# Mutating a minibinder against a bacterial peroxiredoxin

The surface covered by the binder lay on a thioredoxin-dependent peroxiredoxin from a Flavobacteriales bacterium. It consisted largely of loops and the start of a helix, with exposed hydrophobic side chains among charged ones. All structures and binding outcomes here were computed, not measured.

Target sequence: MLNPGSQAPELLLEDQKGRMFRLSSLRGKSCAVVYFYPKDETPVCTAEACGFRDRFADFEALGAVVIGISRDSATSHRAFAERHRLPFLLLSDPQEEAFRAFGLRHVLGFRQRATFVVDDRGIIRASITSWLDADKHVRNALKSLRDQRFTRS

Starting binder, a helical protein of 90 residues: MDEEKKDLREILSEVENAPPESIFEILDELMAYFPPFRSAFNKTIRRIFGWDYEEFPENYEDFLRARRPSPEDAELIRRDLIQFLEEYLR

The two are predicted to dock like this:
Amino acid sequence: MLNPGSQAPELLLEDQKGRMFRLSSLRGKSCAVVYFYPKDETPVCTAEACGFRDRFADFEALGAVVIGISRDSATSHRAFAERHRLPFLLLSDPQEEAFRAFGLRHVLGFRQRATFVVDDRGIIRASITSWLDADKHVRNALKSLRDQRFTRS
Amino acid sequence: MDEEKKDLREILSEVENAPPESIFEILDELMAYFPPFRSAFNKTIRRIFGWDYEEFPENYEDFLRARRPSPEDAELIRRDLIQFLEEYLR
């Protein structure tokens, strides 16, 4: 898994509306919270997405774009976002290119669940992992963004 | 320490305290993507759900949704999953 201080890999992936998204488009404009989850509509993945949704205004106030990434298709992501009223981007990574680029791996069939907080220069400032604790990803992403605001000046 | 073993010990710790629905999500992941695990858990599935393993499931996700396993079922699965992980980490 990529560590804090690393340059975040480029993403060029399809969102739930069929548009291509490039992570570098945020350089000089926004921080990003990039979270990887195994599969749409499972209980932990749904809880994680809803946790980010419920705190979405907090992320926006901190200047962060929330981005979820899974292997699911853009069509599946569209249904998932509509069903749960998810206001953020869901990117389709069906070949796990982004997953591997961020240094994530499978262990005994578990796909790593991880969240990366990326600053507006494209540098990873936090890497958060928990296999089953969806709320940890949301809490610790917010904490990282808040800590960055105090240390940037 | 080996990064893989560090990750597996974290998973083991989380499995010990995970809510029941998280246990079934892990089971679904392992059944889908790790055939040796699928074989190892056949007896557990039969004991808990009463199925013959050969009927288990190109439709396993649908089974979990339809049967709505109990918290007690999750505890049996948790125990066997912990045992599997501990043996693997040995």

The binder's first helix ran along target Arg105, Val107 and Trp131, and its second reached from Phe110 to Pro43 and Val44. Each variant was built on the best design so far, the current lead.

## I11L and F34M

I11L with F34M was predicted to bind more strongly than the starting design. In helix 1, Leu11 rested against target Phe110 and Trp131, as isoleucine had. Binder loop residue Phe34 had touched only target Leu108, whereas the flexible methionine also reached Gly109 and Phe110. That wider coverage may have helped, though neither mutation was tested alone. Both were kept.

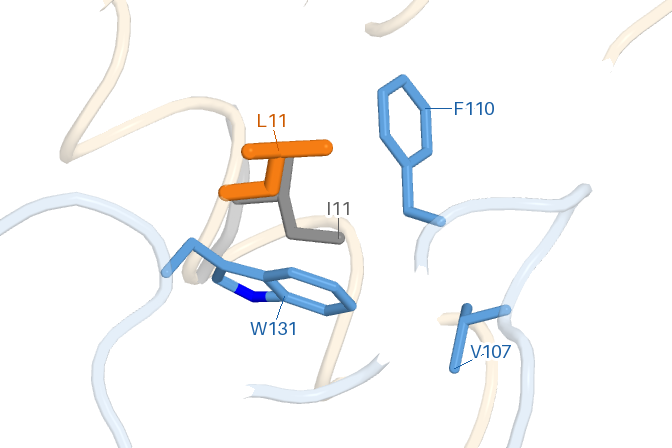
I11L beside target Val107, Phe110 and Trp131, with the old side chain gray, the new one orange and target residues blue. The close-ups each come from a single predicted structure, whose polar contacts are dashed; a bond that most other predictions lack is treated as absent in the text.

## V15G, E21L and E25D

Next came V15G, E21L and E25D, which gave a far looser predicted binder than the lead, with no reliable placement on the target. In helix 2, Glu25 had hydrogen-bonded to target Thr42 and the Val44 backbone and paired with Arg113, partners the shorter aspartate might not reach. Binder Glu21 had leaned on target Pro43, while Val15 only grazed Leu132, although glycine there could have destabilized helix 1. The lead was unchanged.

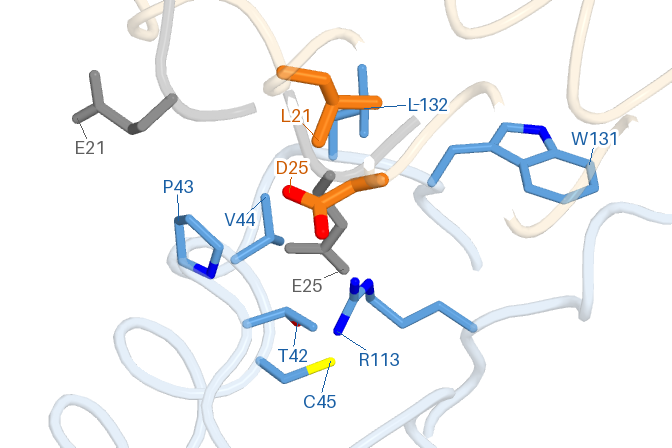
E25D and E21L, laid onto the lead's pose, near target Thr42, Pro43, Val44 and Arg113.

## D28W and D62L

Judged against the lead, D28W with D62L improved predicted binding, and both were carried forward. In helix 2, Asp28 gave up a salt bridge to target Lys39, and tryptophan settled against Pro43, whose ring suits an aromatic partner. Position 62 in helix 4 made no lasting contact either way. The binder also shifted, and its Glu29 now hydrogen-bonded to target Thr42, so the gain may reflect the whole rearrangement.

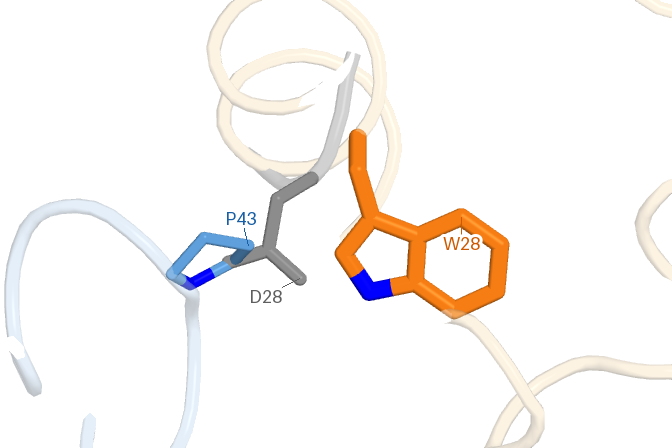
D28W beside target Pro43, with the old binder laid onto the new pose.

## E10L, L30M and Y88L

The predicted effect of E10L, L30M and Y88L on binding was unfavorable, and they were dropped. In helix 1, Leu10 lay against target Thr129 and Trp131, where glutamate had only brushed Trp131. Binder position 88 still met target Leu108. In helix 2, however, Met30 lost leucine's contact with target Phe110, a loss of hydrophobic packing that may have outweighed the added contact.

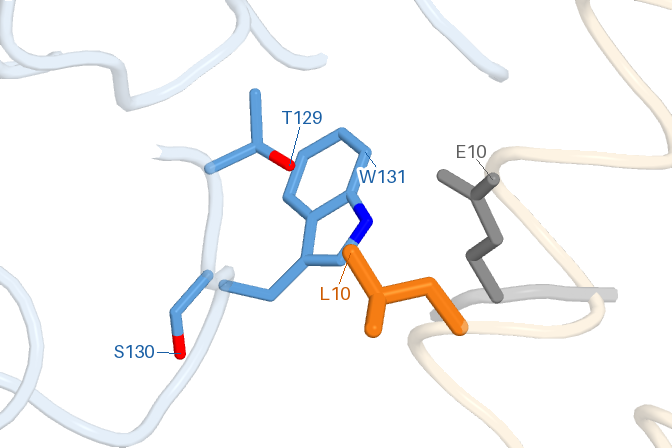
E10L beside target Thr129, Ser130 and Trp131.

## L11F and E29V

Compared with the lead, L11F with E29V was predicted to be much weaker, and no dependable complex emerged. Binder Glu29 had hydrogen-bonded to target Thr42 and the Val44 backbone and formed a salt bridge with Arg113, none of which valine's side chain can do. Phenylalanine might also have crowded the space Leu11 filled among target Phe110, Trp131 and Leu132. Neither mutation was kept.

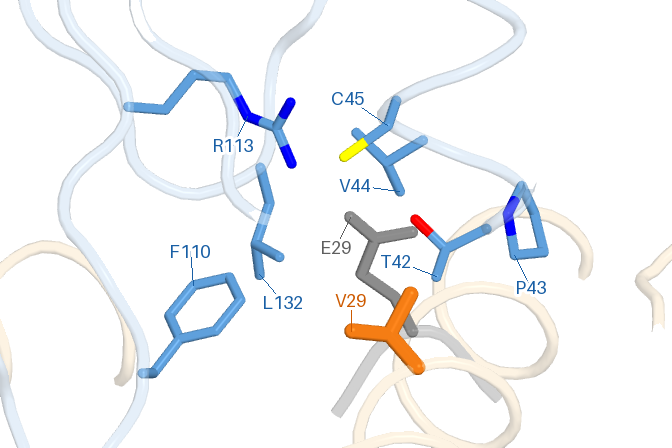
E29V, laid onto the lead's pose, near target Thr42, Val44, Phe110 and Arg113.

## E14L and Y33F

The variant carrying E14L and Y33F was modelled as a far looser binder, without a credible pose, and was discarded. In helix 1, Glu14 had hydrogen-bonded to target Ser130 and the backbone of Trp131 and Leu132. Leucine would leave those polar groups without that partner. In helix 2, Y33F removed just a hydroxyl from a ring nestled against target Pro38, Lys39, Thr42 and Phe110.

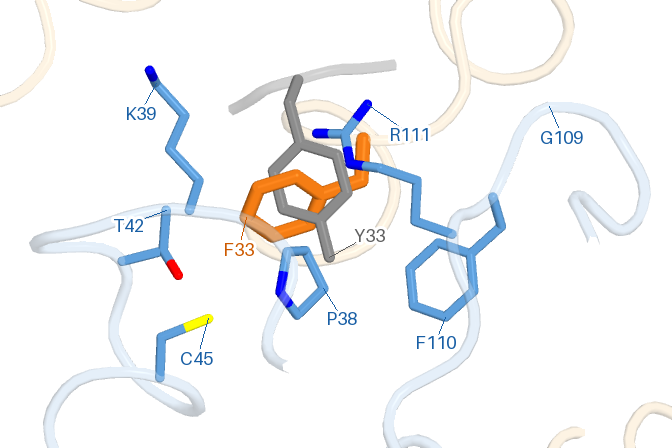
Y33F near target Pro38, Lys39, Thr42 and Phe110.

## E4Q, E14L and I26F

Relative to the lead, E4Q, E14L and I26F sharply diminished predicted binding, again leaving the pose uncertain, and were rejected. Binder Glu4 had only skimmed target Val107 and Leu108, while Ile26 had rested on Leu132, where phenylalanine may fit poorly. E14L was common to this variant and the previous one, which implicated the lost hydrogen bonds without isolating them.

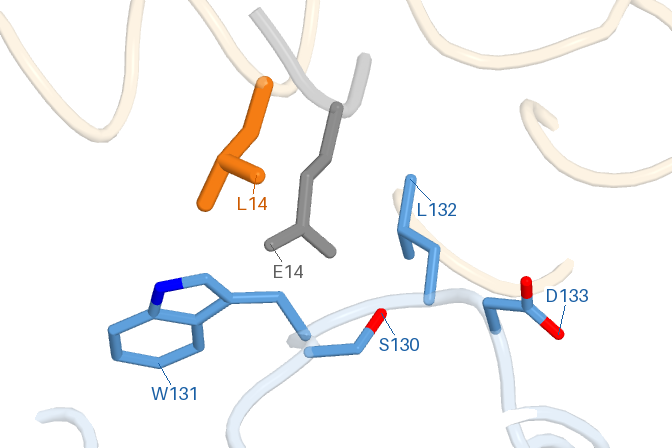
E14L near target Ser130, Trp131, Leu132 and Asp133.

## K43R

The computed effect of K43R on binding was favorable, and it joined the lead. Neither lysine nor arginine at this helix 3 position held a contact with the target. Elsewhere, binder Phe63 came to rest on target Pro43. The benefit was presumably indirect, but the contacts did not reveal how it arose.

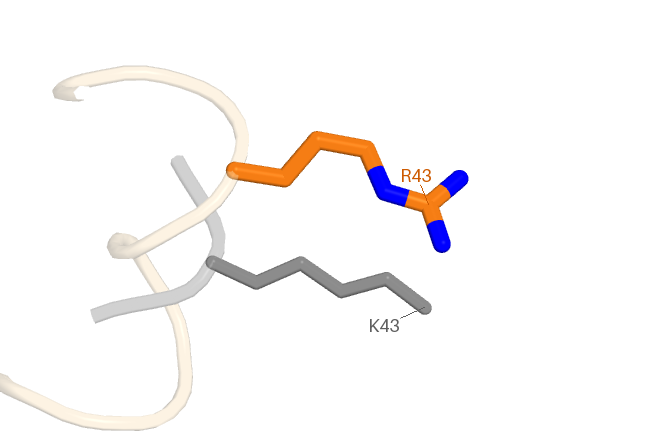
K43R, with no target residue close enough to be drawn.

## L11I, Y33H and E86R

L11I, Y33H and E86R together were predicted to be stronger than the lead, and all were retained. Restored to isoleucine, binder position 11 kept target Trp131 and traded Leu132 for Phe110. Binder His33 stayed against target Pro38, Thr42 and Phe110, but lost tyrosine's contact with Lys39 and its hydrogen bonds, which therefore seemed dispensable. Position 86 in helix 5 stayed clear of the target, while binder Tyr60 gained contact with target Pro43. No single mutation could be credited.

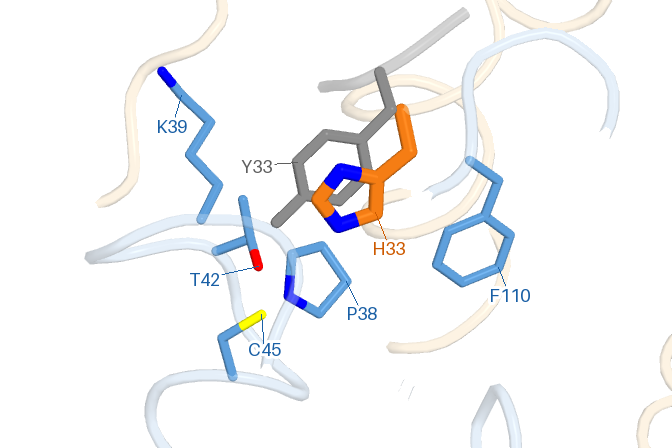
Y33H beside target Pro38, Lys39, Thr42 and Phe110.

## E25H

With E25H, the modelled binder was about as tight as the lead, which stayed in place. Binder Glu25 now merely lay against target Pro43 and Val44, its earlier polar partners having passed to Glu29. Histidine kept the Pro43 contact, suggesting that an acid was no longer needed here.

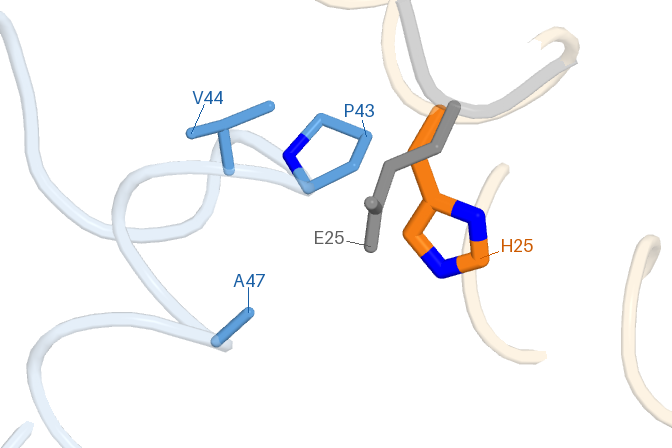
E25H near target Pro43, Val44 and Ala47.

## E3L and E29K

Set against the lead, E3L with E29K greatly reduced predicted binding and yielded no trustworthy complex, so both were dropped. Leucine could not sustain the salt bridge from binder Glu3 to target Arg105. Lysine at binder position 29 would face target Arg113 with a like charge and could not accept glutamate's hydrogen bonds. Both variants lacking Glu29 thus fared badly, though each carried a second mutation.

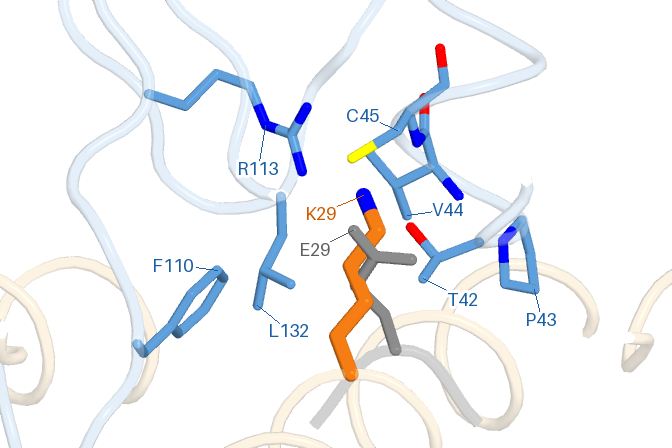
E29K, laid onto the lead's pose, near target Thr42, Val44, Arg113 and Leu132.

## E4R and E25H

The predicted effect of E4R with E25H was essentially nil, and the lead stood. Binder His25 again touched target Pro43, while position 4 in helix 1 moved from target Val107 to Leu108. Since E25H alone had also been neutral, the charge at position 4 appeared to matter little.

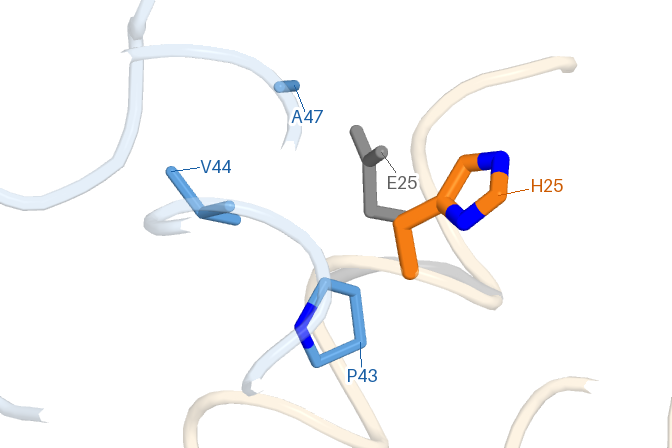
E25H beside target Pro43, Val44 and Ala47, in the variant also carrying E4R.

## E4R, A40S and I82A

Against the lead, E4R, A40S and I82A were predicted to be far weaker, with no convincing pose, and were not kept. Binder Glu4 had touched target Val107, but arginine there had just been tolerated. Ala40 in helix 3 and Ile82 in helix 5 had no persistent target contacts, so the interface offered no explanation. One or both mutations may have disturbed the binder's own packing.

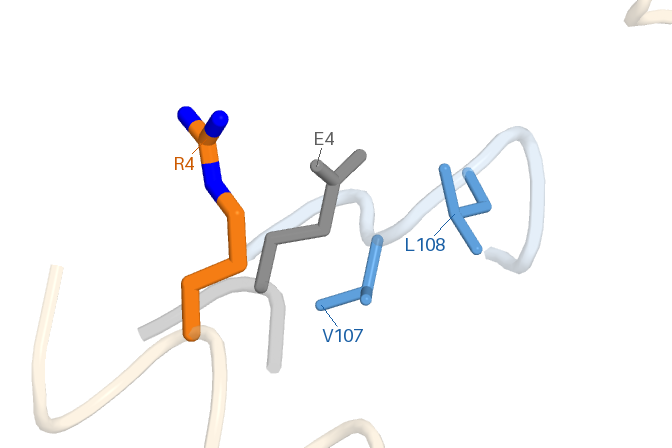
E4R near target Val107 and Leu108.

## E25R and P35K

Combining E25R and P35K gave a binder predicted to be about as tight as the lead, which it did not replace. Binder Arg25 kept target Pro43 and Val44 and extended to Ala47, while Lys35, like proline, only grazed Leu108. Binder Tyr60 and Phe63 lost some contacts. Tolerance of reversed charge again suggested that position 25 now served mainly for packing.

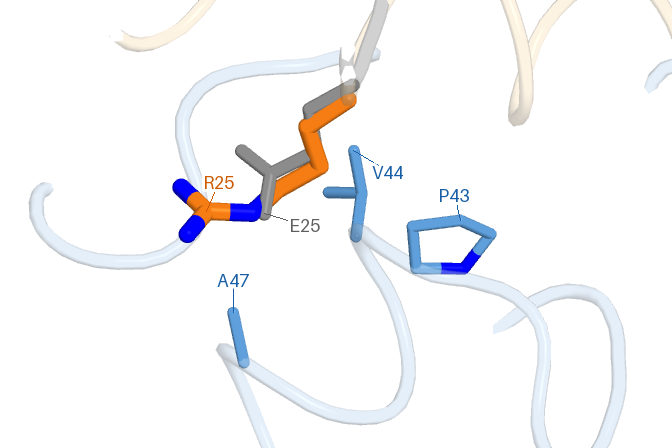
E25R beside target Pro43, Val44 and Ala47.

## Y60N

Judged against the lead, Y60N brought no real change in predicted binding and was not adopted. In helix 4, Tyr60 had covered target Glu41, Pro43, Thr46 and His84. Asparagine touched only Glu41, adding a hydrogen bond between the two backbones. Either that bond compensated or the ring had contributed little.

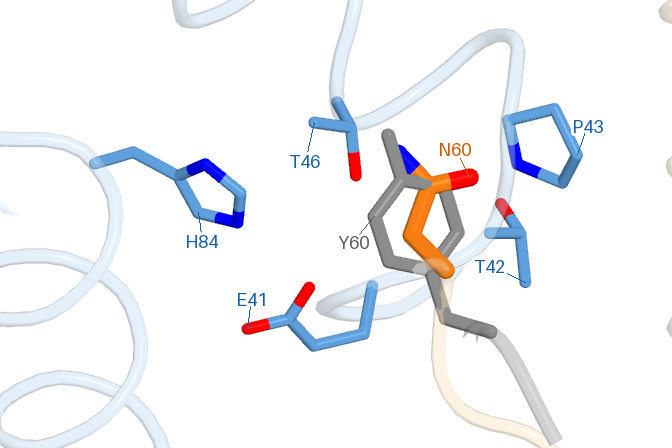
Y60N near target Glu41, Pro43, Thr46 and His84.

## What the target wants from a binder

The best design was the lead formed by L11I, Y33H and E86R. It differed from the start by D28W, Y33H, F34M, K43R, D62L and E86R, and was predicted to bind far better, with a confidently modelled interface.

Final sequence: MDEEKKDLREILSEVENAPPESIFEILWELMAHMPPFRSAFNRTIRRIFGWDYEEFPENYELFLRARRPSPEDAELIRRDLIQFLREYLR

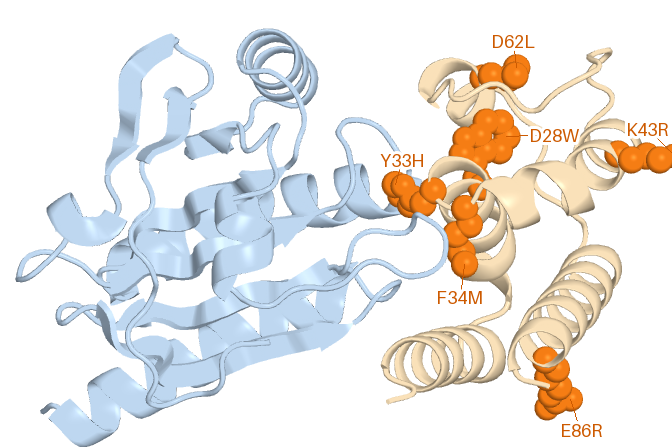
The final complex, with the target pale blue, the binder pale orange and side chains that differ from the start as orange spheres.

The predictions favored acids at the polar anchoring sites: binder Glu14 against target Ser130 and the backbone of residues 131 to 133, and Glu29 against Thr42, Val44 and Arg113. Binder Glu3 and Asp7 also paired with target Arg105.

Between these sites, the favored designs placed aliphatic side chains at binder positions 11, 26, 30 and 34 over target Leu108, Phe110, Trp131 and Leu132. They set tryptophan at 28 against target Pro43, and a ring at 33 against Pro38 and Phe110. Binder positions 4, 25 and 60 were permissive in the final pose.

The predictions argued against replacing the anchoring glutamates with hydrophobic or basic residues, putting phenylalanine at 11 or 26, or shrinking hydrophobic residues that may support the fold. Each warning rests on variants with several mutations and so remains an inference.